The target is a ferredoxin from Gammaproteobacteria.

Target sequence: MTHHSAEHRSPEMNECIDNCTRCHAICLETISYCLSKGGKHAEPSHIALMSVCADICATSADAMLRGAEVHQYTCGACAEVCRKCADHCASMGEDAEMQRCADICRRCADTCARMAA

Starting minibinder sequence: SKEEEAKEVFEDLLEKLARLLDKIEKLPPSSEEYAINLEEAEKIYLQAIKAARKYQDEVYKNKNGDYEELRELERFYDDLDDRFFELLDRYRRN

Predicted starting complex, target first:
Amino acid sequence: MTHHSAEHRSPEMNECIDNCTRCHAICLETISYCLSKGGKHAEPSHIALMSVCADICATSADAMLRGAEVHQYTCGACAEVCRKCADHCASMGEDAEMQRCADICRRCADTCARMAA
Amino acid sequence: SKEEEAKEVFEDLLEKLARLLDKIEKLPPSSEEYAINLEEAEKIYLQAIKAARKYQDEVYKNKNGDYEELRELERFYDDLDDRFFELLDRYRRN
């Protein structure tokens, strides 16, 4: 359990953990923003996608931090969900909130894909 | 190297953003100067997203990519991101 500290994880995995942790937080904040904005931002399928993205990011980070040696599966799912979330957020408009969410989701998807490979 | 070039572009934008945020934090949120500088900060922030993407891609392409340096710059970027959105929130409350 204690053998999976940051110093014993690869720099690539530590980057992935950081991205997943931040993506989780930003997805939650962006959901609140989207619900308050309403309209297409509050579309149920959009909110559901961001919700699943937030959950899988937290799960992926947790798996890596615990050293449970199952990250290839959780990161694989995270990569696919985050890529979809990033594309959808980017399509919603030029507002800084949507672009921030798209950015961190893309960052998380890229590093998760590398961890799943 | 392409990684070093992309890093420098990203660093330059982050430094520019940091200077703008330092300035805005000293201004009243209701002032015209706050709004003008916040608009410029948003432009730089959106440019920083693109520069970060380029730098990240170059690190990932490079067999000997420097992930530790990437992480350090991303921490700085994330700190500025948090600061920017706090200042944007203050503006919207006024």

All structures and effects on binding described here are presumably reasonable estimates from structure prediction, and none has been measured.

## Mutant 1: I49W

Predicted affinity falls sharply with I49W, in the binder's second helix. The isoleucine rests against target Q99 and D103, whereas tryptophan keeps only D103. Binder Y77 also loses its hydrogen bond to target D103, and binder E42 and Q56 lose their contacts, although binder D82 gains a salt bridge to target R100. The indole ring is probably too bulky to fit without disturbing its neighbors. The starting design remains the parent sequence.

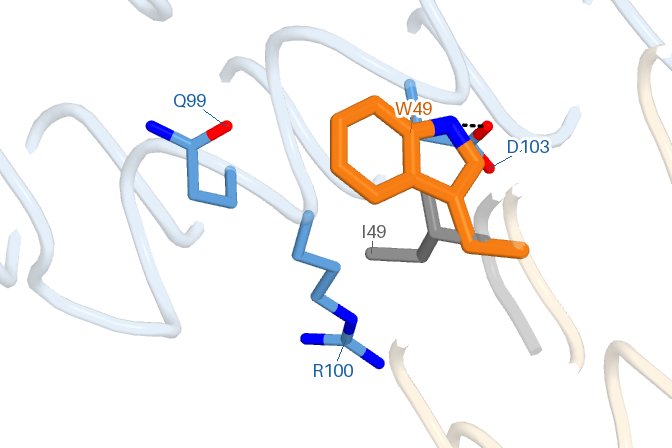
I49W beside target Q99, R100 and D103, with the old side chain in gray, the new one in orange and target residues in blue. In every panel, a dashed line is a polar contact in that particular model; the discussion ignores those that don't recur across predictions.

## Mutant 2: Y67R and D78F

Together, Y67R and D78F in the third helix improve predicted binding. Y67 touches target P11 and E12 and hydrogen bonds to R114, while the arginine finds no lasting partner. D78 forms salt bridges with target R22 and R107; phenylalanine gives these up but lies against both arginines and target I104.

An aromatic ring can cover the hydrocarbon stems of arginines as well as an isoleucine, which may explain the gain. However, binder R71 also acquires a salt bridge to target E12, and neither change is tested alone. Both enter the parent sequence.

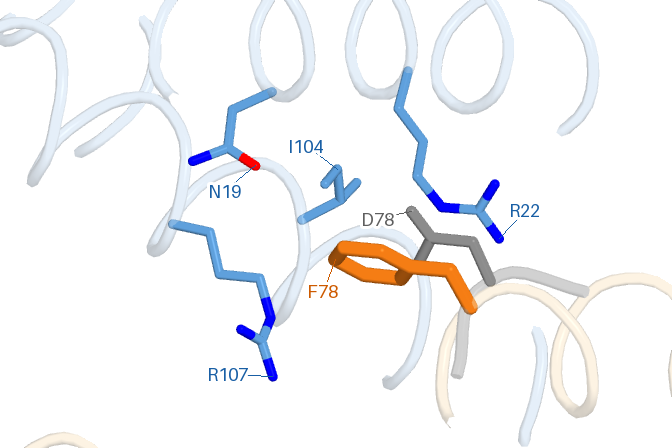
D78F with target N19, R22, I104 and R107.

## Mutant 3: R71M

The R71M mutant comes out behind in the prediction. In the third helix, R71 forms salt bridges with target E12 and E15. Methionine still lies against E15 but cannot pair with either carboxylate, suggesting that this acidic patch rewards positive charge as well as length. R71 is retained.

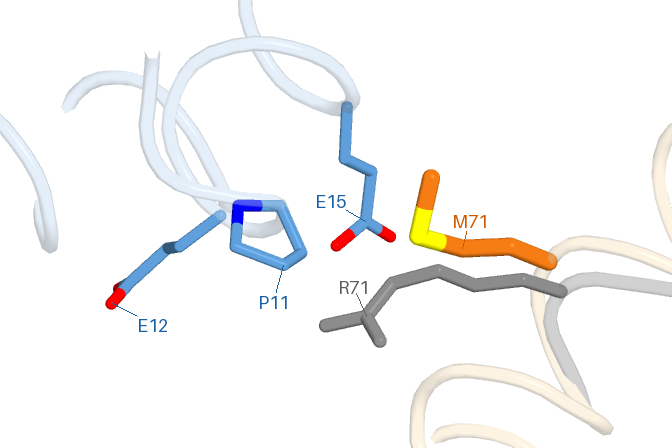
R71M with target P11, E12 and E15.

## Mutant 4: E74N

With E74N, also in the third helix, predicted affinity is higher. The glutamate forms a salt bridge with target R107 but sits near the negative charge of target E15. Neutral asparagine holds R107 through a hydrogen bond, and binder Q56 gains a hydrogen bond to target D110. A salt bridge can evidently be worth giving up when it brings repulsion from a neighbor. N74 joins the parent sequence.

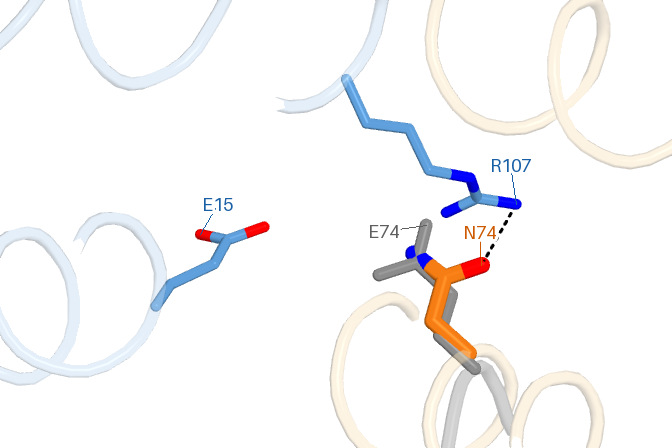
E74N with target E15 and R107.

## Mutant 5: E42D and Q56P

The combination of E42D and Q56P, both in the second helix, is computed to be strongly unfavorable. E42 rests against target A96, which the shorter aspartate only grazes. Proline removes the hydrogen bond from position 56 to target D110 and, lacking a backbone NH, may distort the helix. Binder R71 also loses its hold on target E15. This mutant cannot apportion the damage, and both changes are discarded.

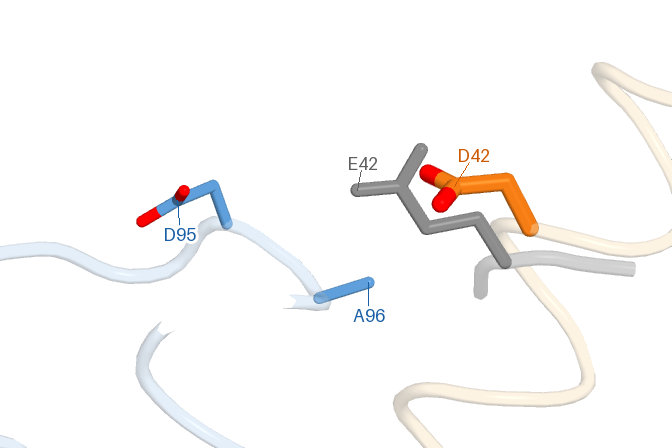
E42D with target D95 and A96.

## Mutant 6: I44V and N74E

Predicted binding is reduced when I44V is paired with N74E. Position 44, in the second helix, makes no persistent target contact with either side chain. Restoring E74 brings back the salt bridge to target R107 and the repulsion from E15, while the hydrogen bond between binder Q56 and target D110 disappears. This mirrors mutant 4, so N74E is the likelier cause. The parent sequence stays as it is.

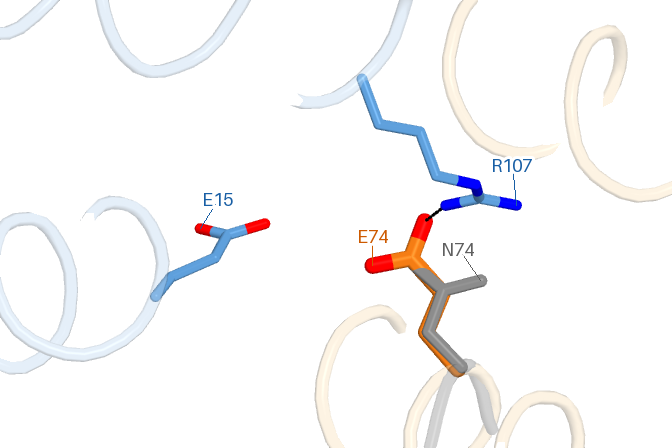
N74E with target E15 and R107.

## Mutant 7: E42D

On its own, E42D leaves predicted affinity much lower. Aspartate preserves the charge but is one methylene shorter and scarcely reaches target A96. The binder shifts, separating its R53 from target R106 and D110 and breaking the hydrogen bond from its Y60 to target R114. The reach of E42 may help seat the whole helix, and its shortening could be enough to account for mutant 5. E42 is retained.

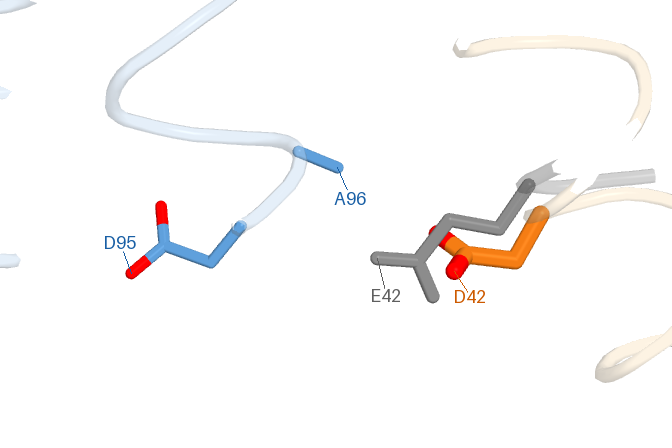
E42D with target D95 and A96.

## Mutant 8: D81S

D81S puts the design far behind in the prediction. From the third helix, D81 forms a salt bridge with target R22 and lies against R100. The serine mutant cannot be placed reliably on the target, so its contacts are unknown. A small, neutral side chain plausibly fails to complement these arginines. The parent sequence keeps D81.

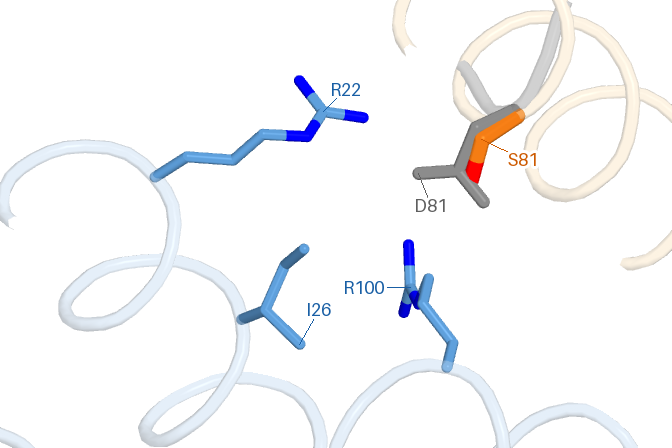
D81S with target R22, I26 and R100, the mutant being superimposed on the parent's pose.

## Mutant 9: R53M

Changing R53 to methionine, R53M, produces a large drop in predicted affinity. This second-helix arginine forms a salt bridge with target D110 and lies along R106 despite their shared positive charge. The mutant docks differently, with M53 against target H24. The D110 pairing therefore seems to help fix the binder's orientation and to outweigh the nearby repulsion. The change is dropped.

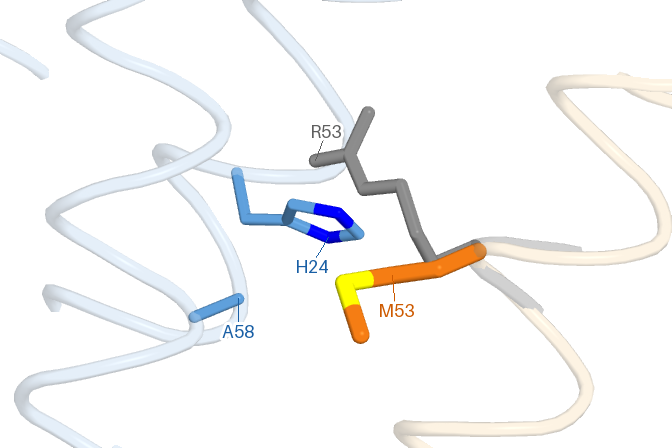
R53M with target H24 and A58, the parent binder being superimposed on the new pose.

## Mutant 10: E86V

Predicted binding is essentially unchanged by E86V. Neither side chain at this third-helix position keeps contact with the target. Binder D81 and D82 gain salt bridges to target R100, but these bring no clear benefit. The parent sequence keeps E86.

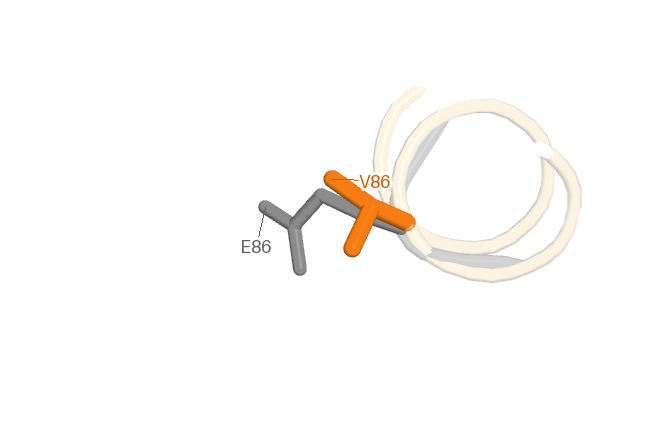
E86V, with no target residue close enough to be drawn.

## Mutant 11: R53Y and R71N

For R53Y with R71N, predicted affinity is far lower. Tyrosine stays against target R106 but loses the salt bridge to D110. Asparagine only brushes target E15, giving up the arginine's contact with P11 and its salt bridges to E12 and E15. Each change removes a positive charge facing an acidic partner, and mutants 3 and 9 suggest that both could contribute. Neither is kept.

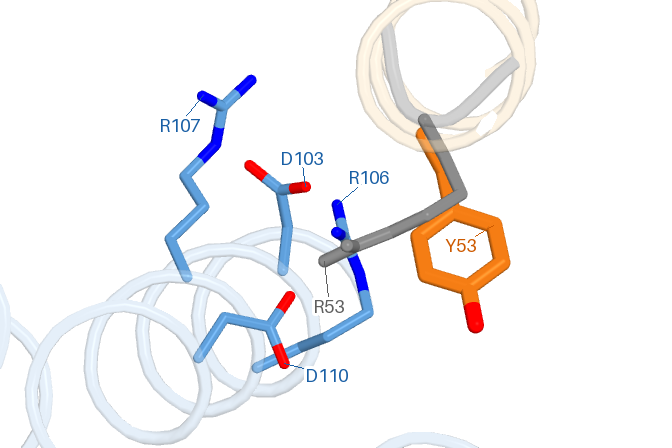
R53Y with target D103, R106, R107 and D110.

## Mutant 12: E68D and F85Y

The third-helix pair E68D and F85Y is computed to be unfavorable. Position 68 loses a marginal contact with target P11. F85 lies across target A96, E97 and R100; tyrosine stays against A96 and R100 and adds hydrogen bonds to the backbone of A96 and E97. Meanwhile, binder Y45 leaves target A96, and binder F78 loses its backbone hydrogen bond with target R22. Accommodating the hydroxyl may cost more than it returns, although E68D could share the responsibility. Both changes are set aside.

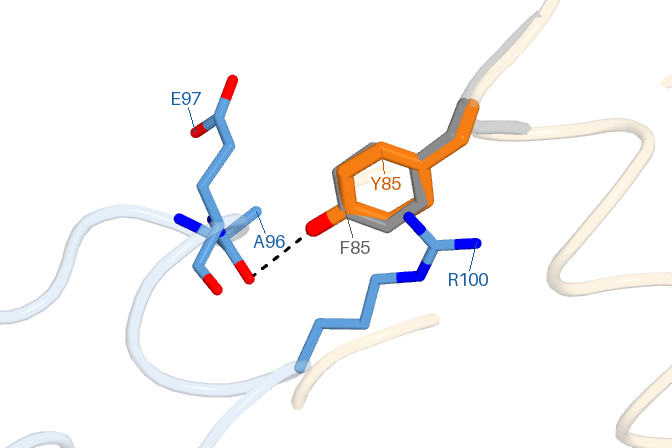
F85Y with target A96, E97 and R100.

## Mutant 13: I49Y

I49Y greatly reduces predicted binding. Like tryptophan, tyrosine touches target D103 but loses Q99, and binder Y77 again loses its hydrogen bond to D103. The same pattern with both rings supports the idea that this site suits a compact aliphatic side chain. I49 stays.

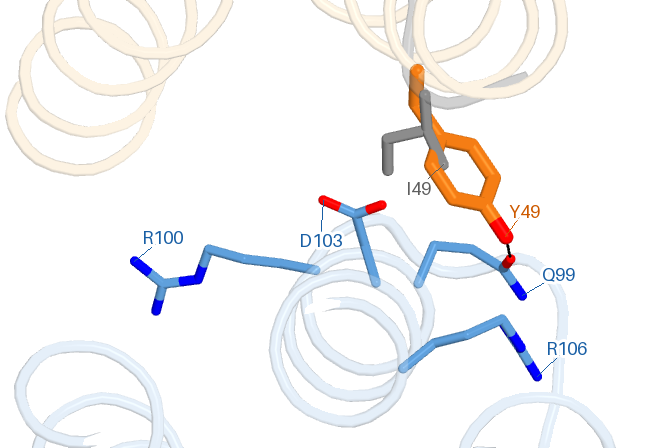
I49Y with target Q99, R100, D103 and R106.

## Mutant 14: A52P and R71A

A mutant carrying A52P and R71A comes out well behind in the prediction. Proline makes fuller contact with target R107 than A52 does, but risks bending the second helix. Consistent with this, binder Q56 and Y60 lose their hydrogen bonds to target D110 and R114. Alanine at 71 abandons target P11, E12 and E15 altogether. Either change could be costly, and neither is carried forward.

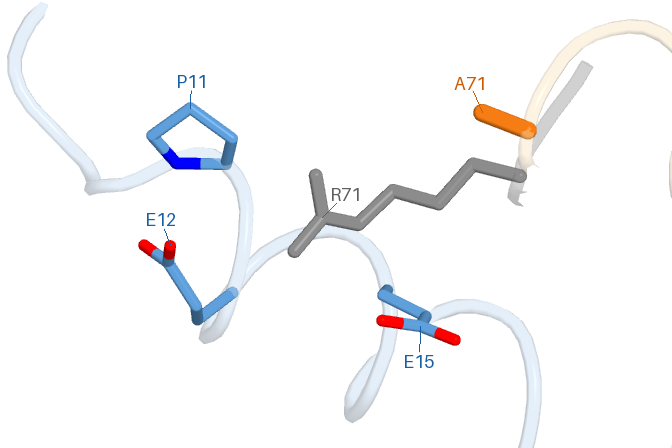
R71A with target P11, E12 and E15.

## Mutant 15: K50Q

With K50Q, predicted affinity holds about level. Although position 50 lies in the second helix next to I49, neither lysine nor glutamine engages the target consistently, and the other contacts persist. Its charge appears to matter little. The parent sequence keeps K50.

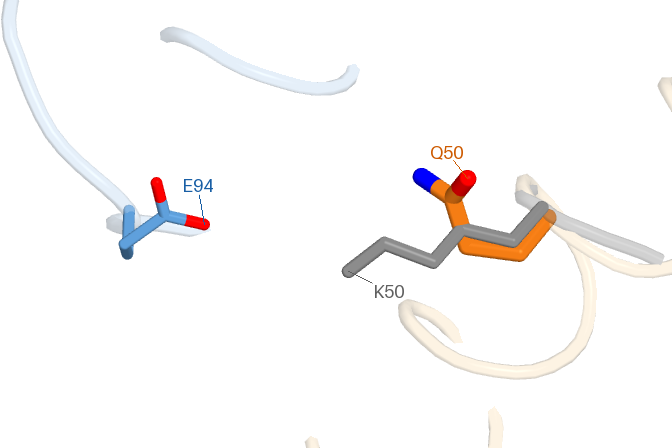
K50Q with target E94.

## Mutant 16: Y45L

Predicted affinity falls steeply for Y45L. The second-helix tyrosine reaches target A96, whereas leucine makes no lasting contact, and binder I49 loses target Q99. Binder E42 gains a hydrogen bond to the backbone of A96, and binder D81 and D82 pair with target R100, but these do not compensate. The longer ring probably helps fill this end of the interface. Y45 is retained.

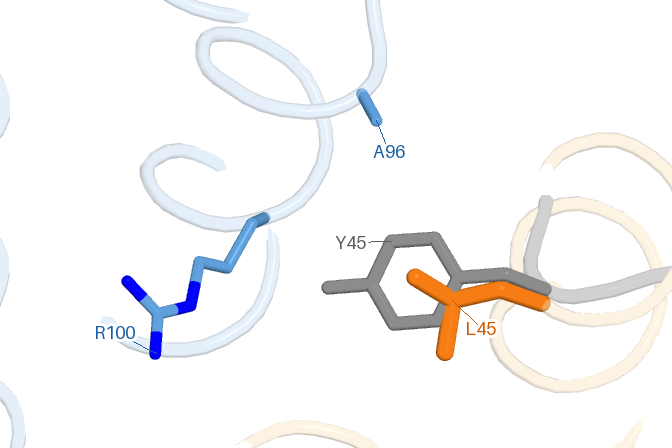
Y45L with target A96 and R100.

## Mutant 17: E42Q and E68P

Combining E42Q with E68P is computed to be highly unfavorable. In the parent sequence, E42 rests against target A96 and E68 just reaches target P11. The mutant has no dependable docked structure, so contacts cannot explain the result. Glutamine preserves length but removes charge, while proline may disrupt the third helix. Their effects cannot be separated, and both are discarded.

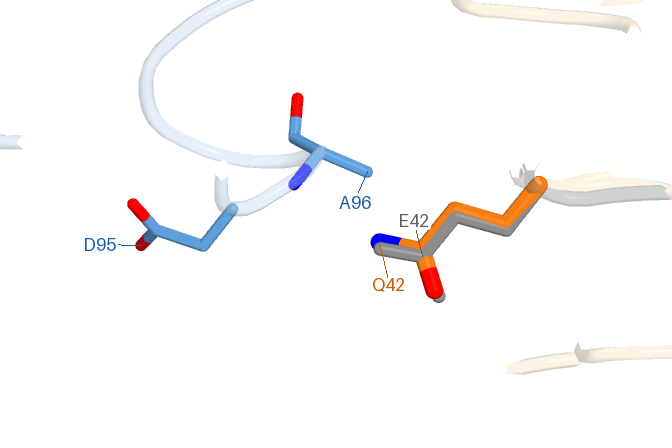
E42Q with target D95 and A96, the mutant being superimposed on the parent's pose.

## Mutant 18: R71M and N74D

R71M together with N74D lowers predicted affinity. Methionine keeps contact with target P11 and E15 but loses the salt bridges to E12 and E15. Aspartate, like glutamate before it, pairs with target R107 while bringing negative charge near E15. Binder R67 gains a salt bridge to target E12, but binder Q56 loses its hydrogen bond to target D110, and binder D81 its salt bridge to target R22. Earlier mutants suggest a cost from both changes, and neither is adopted.

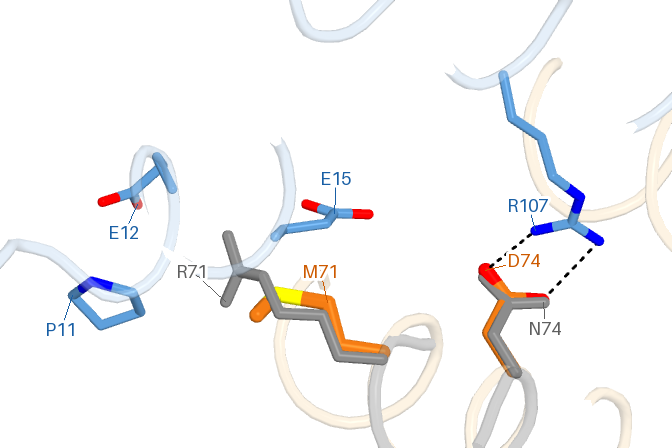
R71M and N74D with target P11, E12, E15 and R107.

## The final design

The best design is mutant 4, carrying Y67R, E74N and D78F. Its predicted affinity is much higher than that of the starting design, and its interface is modelled with confidence.

Final sequence: SKEEEAKEVFEDLLEKLARLLDKIEKLPPSSEEYAINLEEAEKIYLQAIKAARKYQDEVYKNKNGDREELRELNRFYFDLDDRFFELLDRYRRN

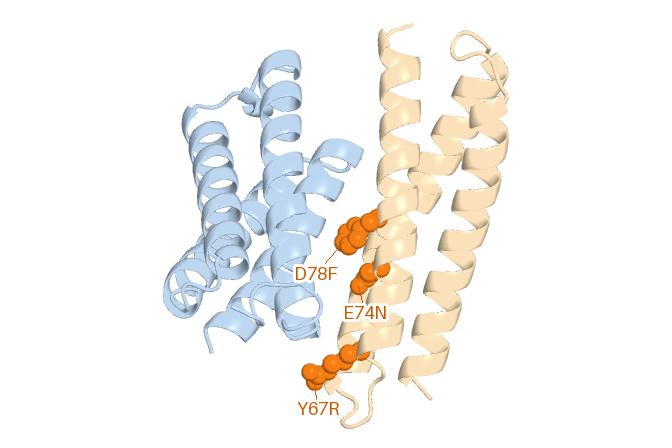
The final complex, with the target in pale blue, the binder in pale orange and side chains that differ from the start as orange spheres.

## What the target wants from a binder

The predictions favor a binder whose second and third helices match the target's alternating charged patches. Arginine at binder position 53 pairs with target D110, arginine at 71 with target E12 and E15, and aspartate at 81 with target R22. Between the opposite charges of target E15 and R107, position 74 does best with neutral asparagine.

Shape matters alongside charge. The predictions prefer full-length glutamate at 42 and tyrosine at 45 against target A96, and compact isoleucine at 49 against target Q99 and D103. Phenylalanine at 78 covers target R22, I104 and R107, and phenylalanine at 85 covers target A96, E97 and R100, although both were compared with alternatives only in double mutants. Hydrogen bonds from binder Q56, Y60 and Y77, and salt bridges from binder D82 and R92, support this arrangement. Positions 50 and 86 tolerate the changes tried.

The predictions argue against large rings at 49, shorter side chains at 42 or 45, acids at 74, and loss of charge at 53, 71 or 81. Prolines within these helices also look risky, though each was accompanied by another change. Above all, a new salt bridge or hydrogen bond does not ensure higher predicted affinity, and must be weighed against the charges around it and the contacts it displaces.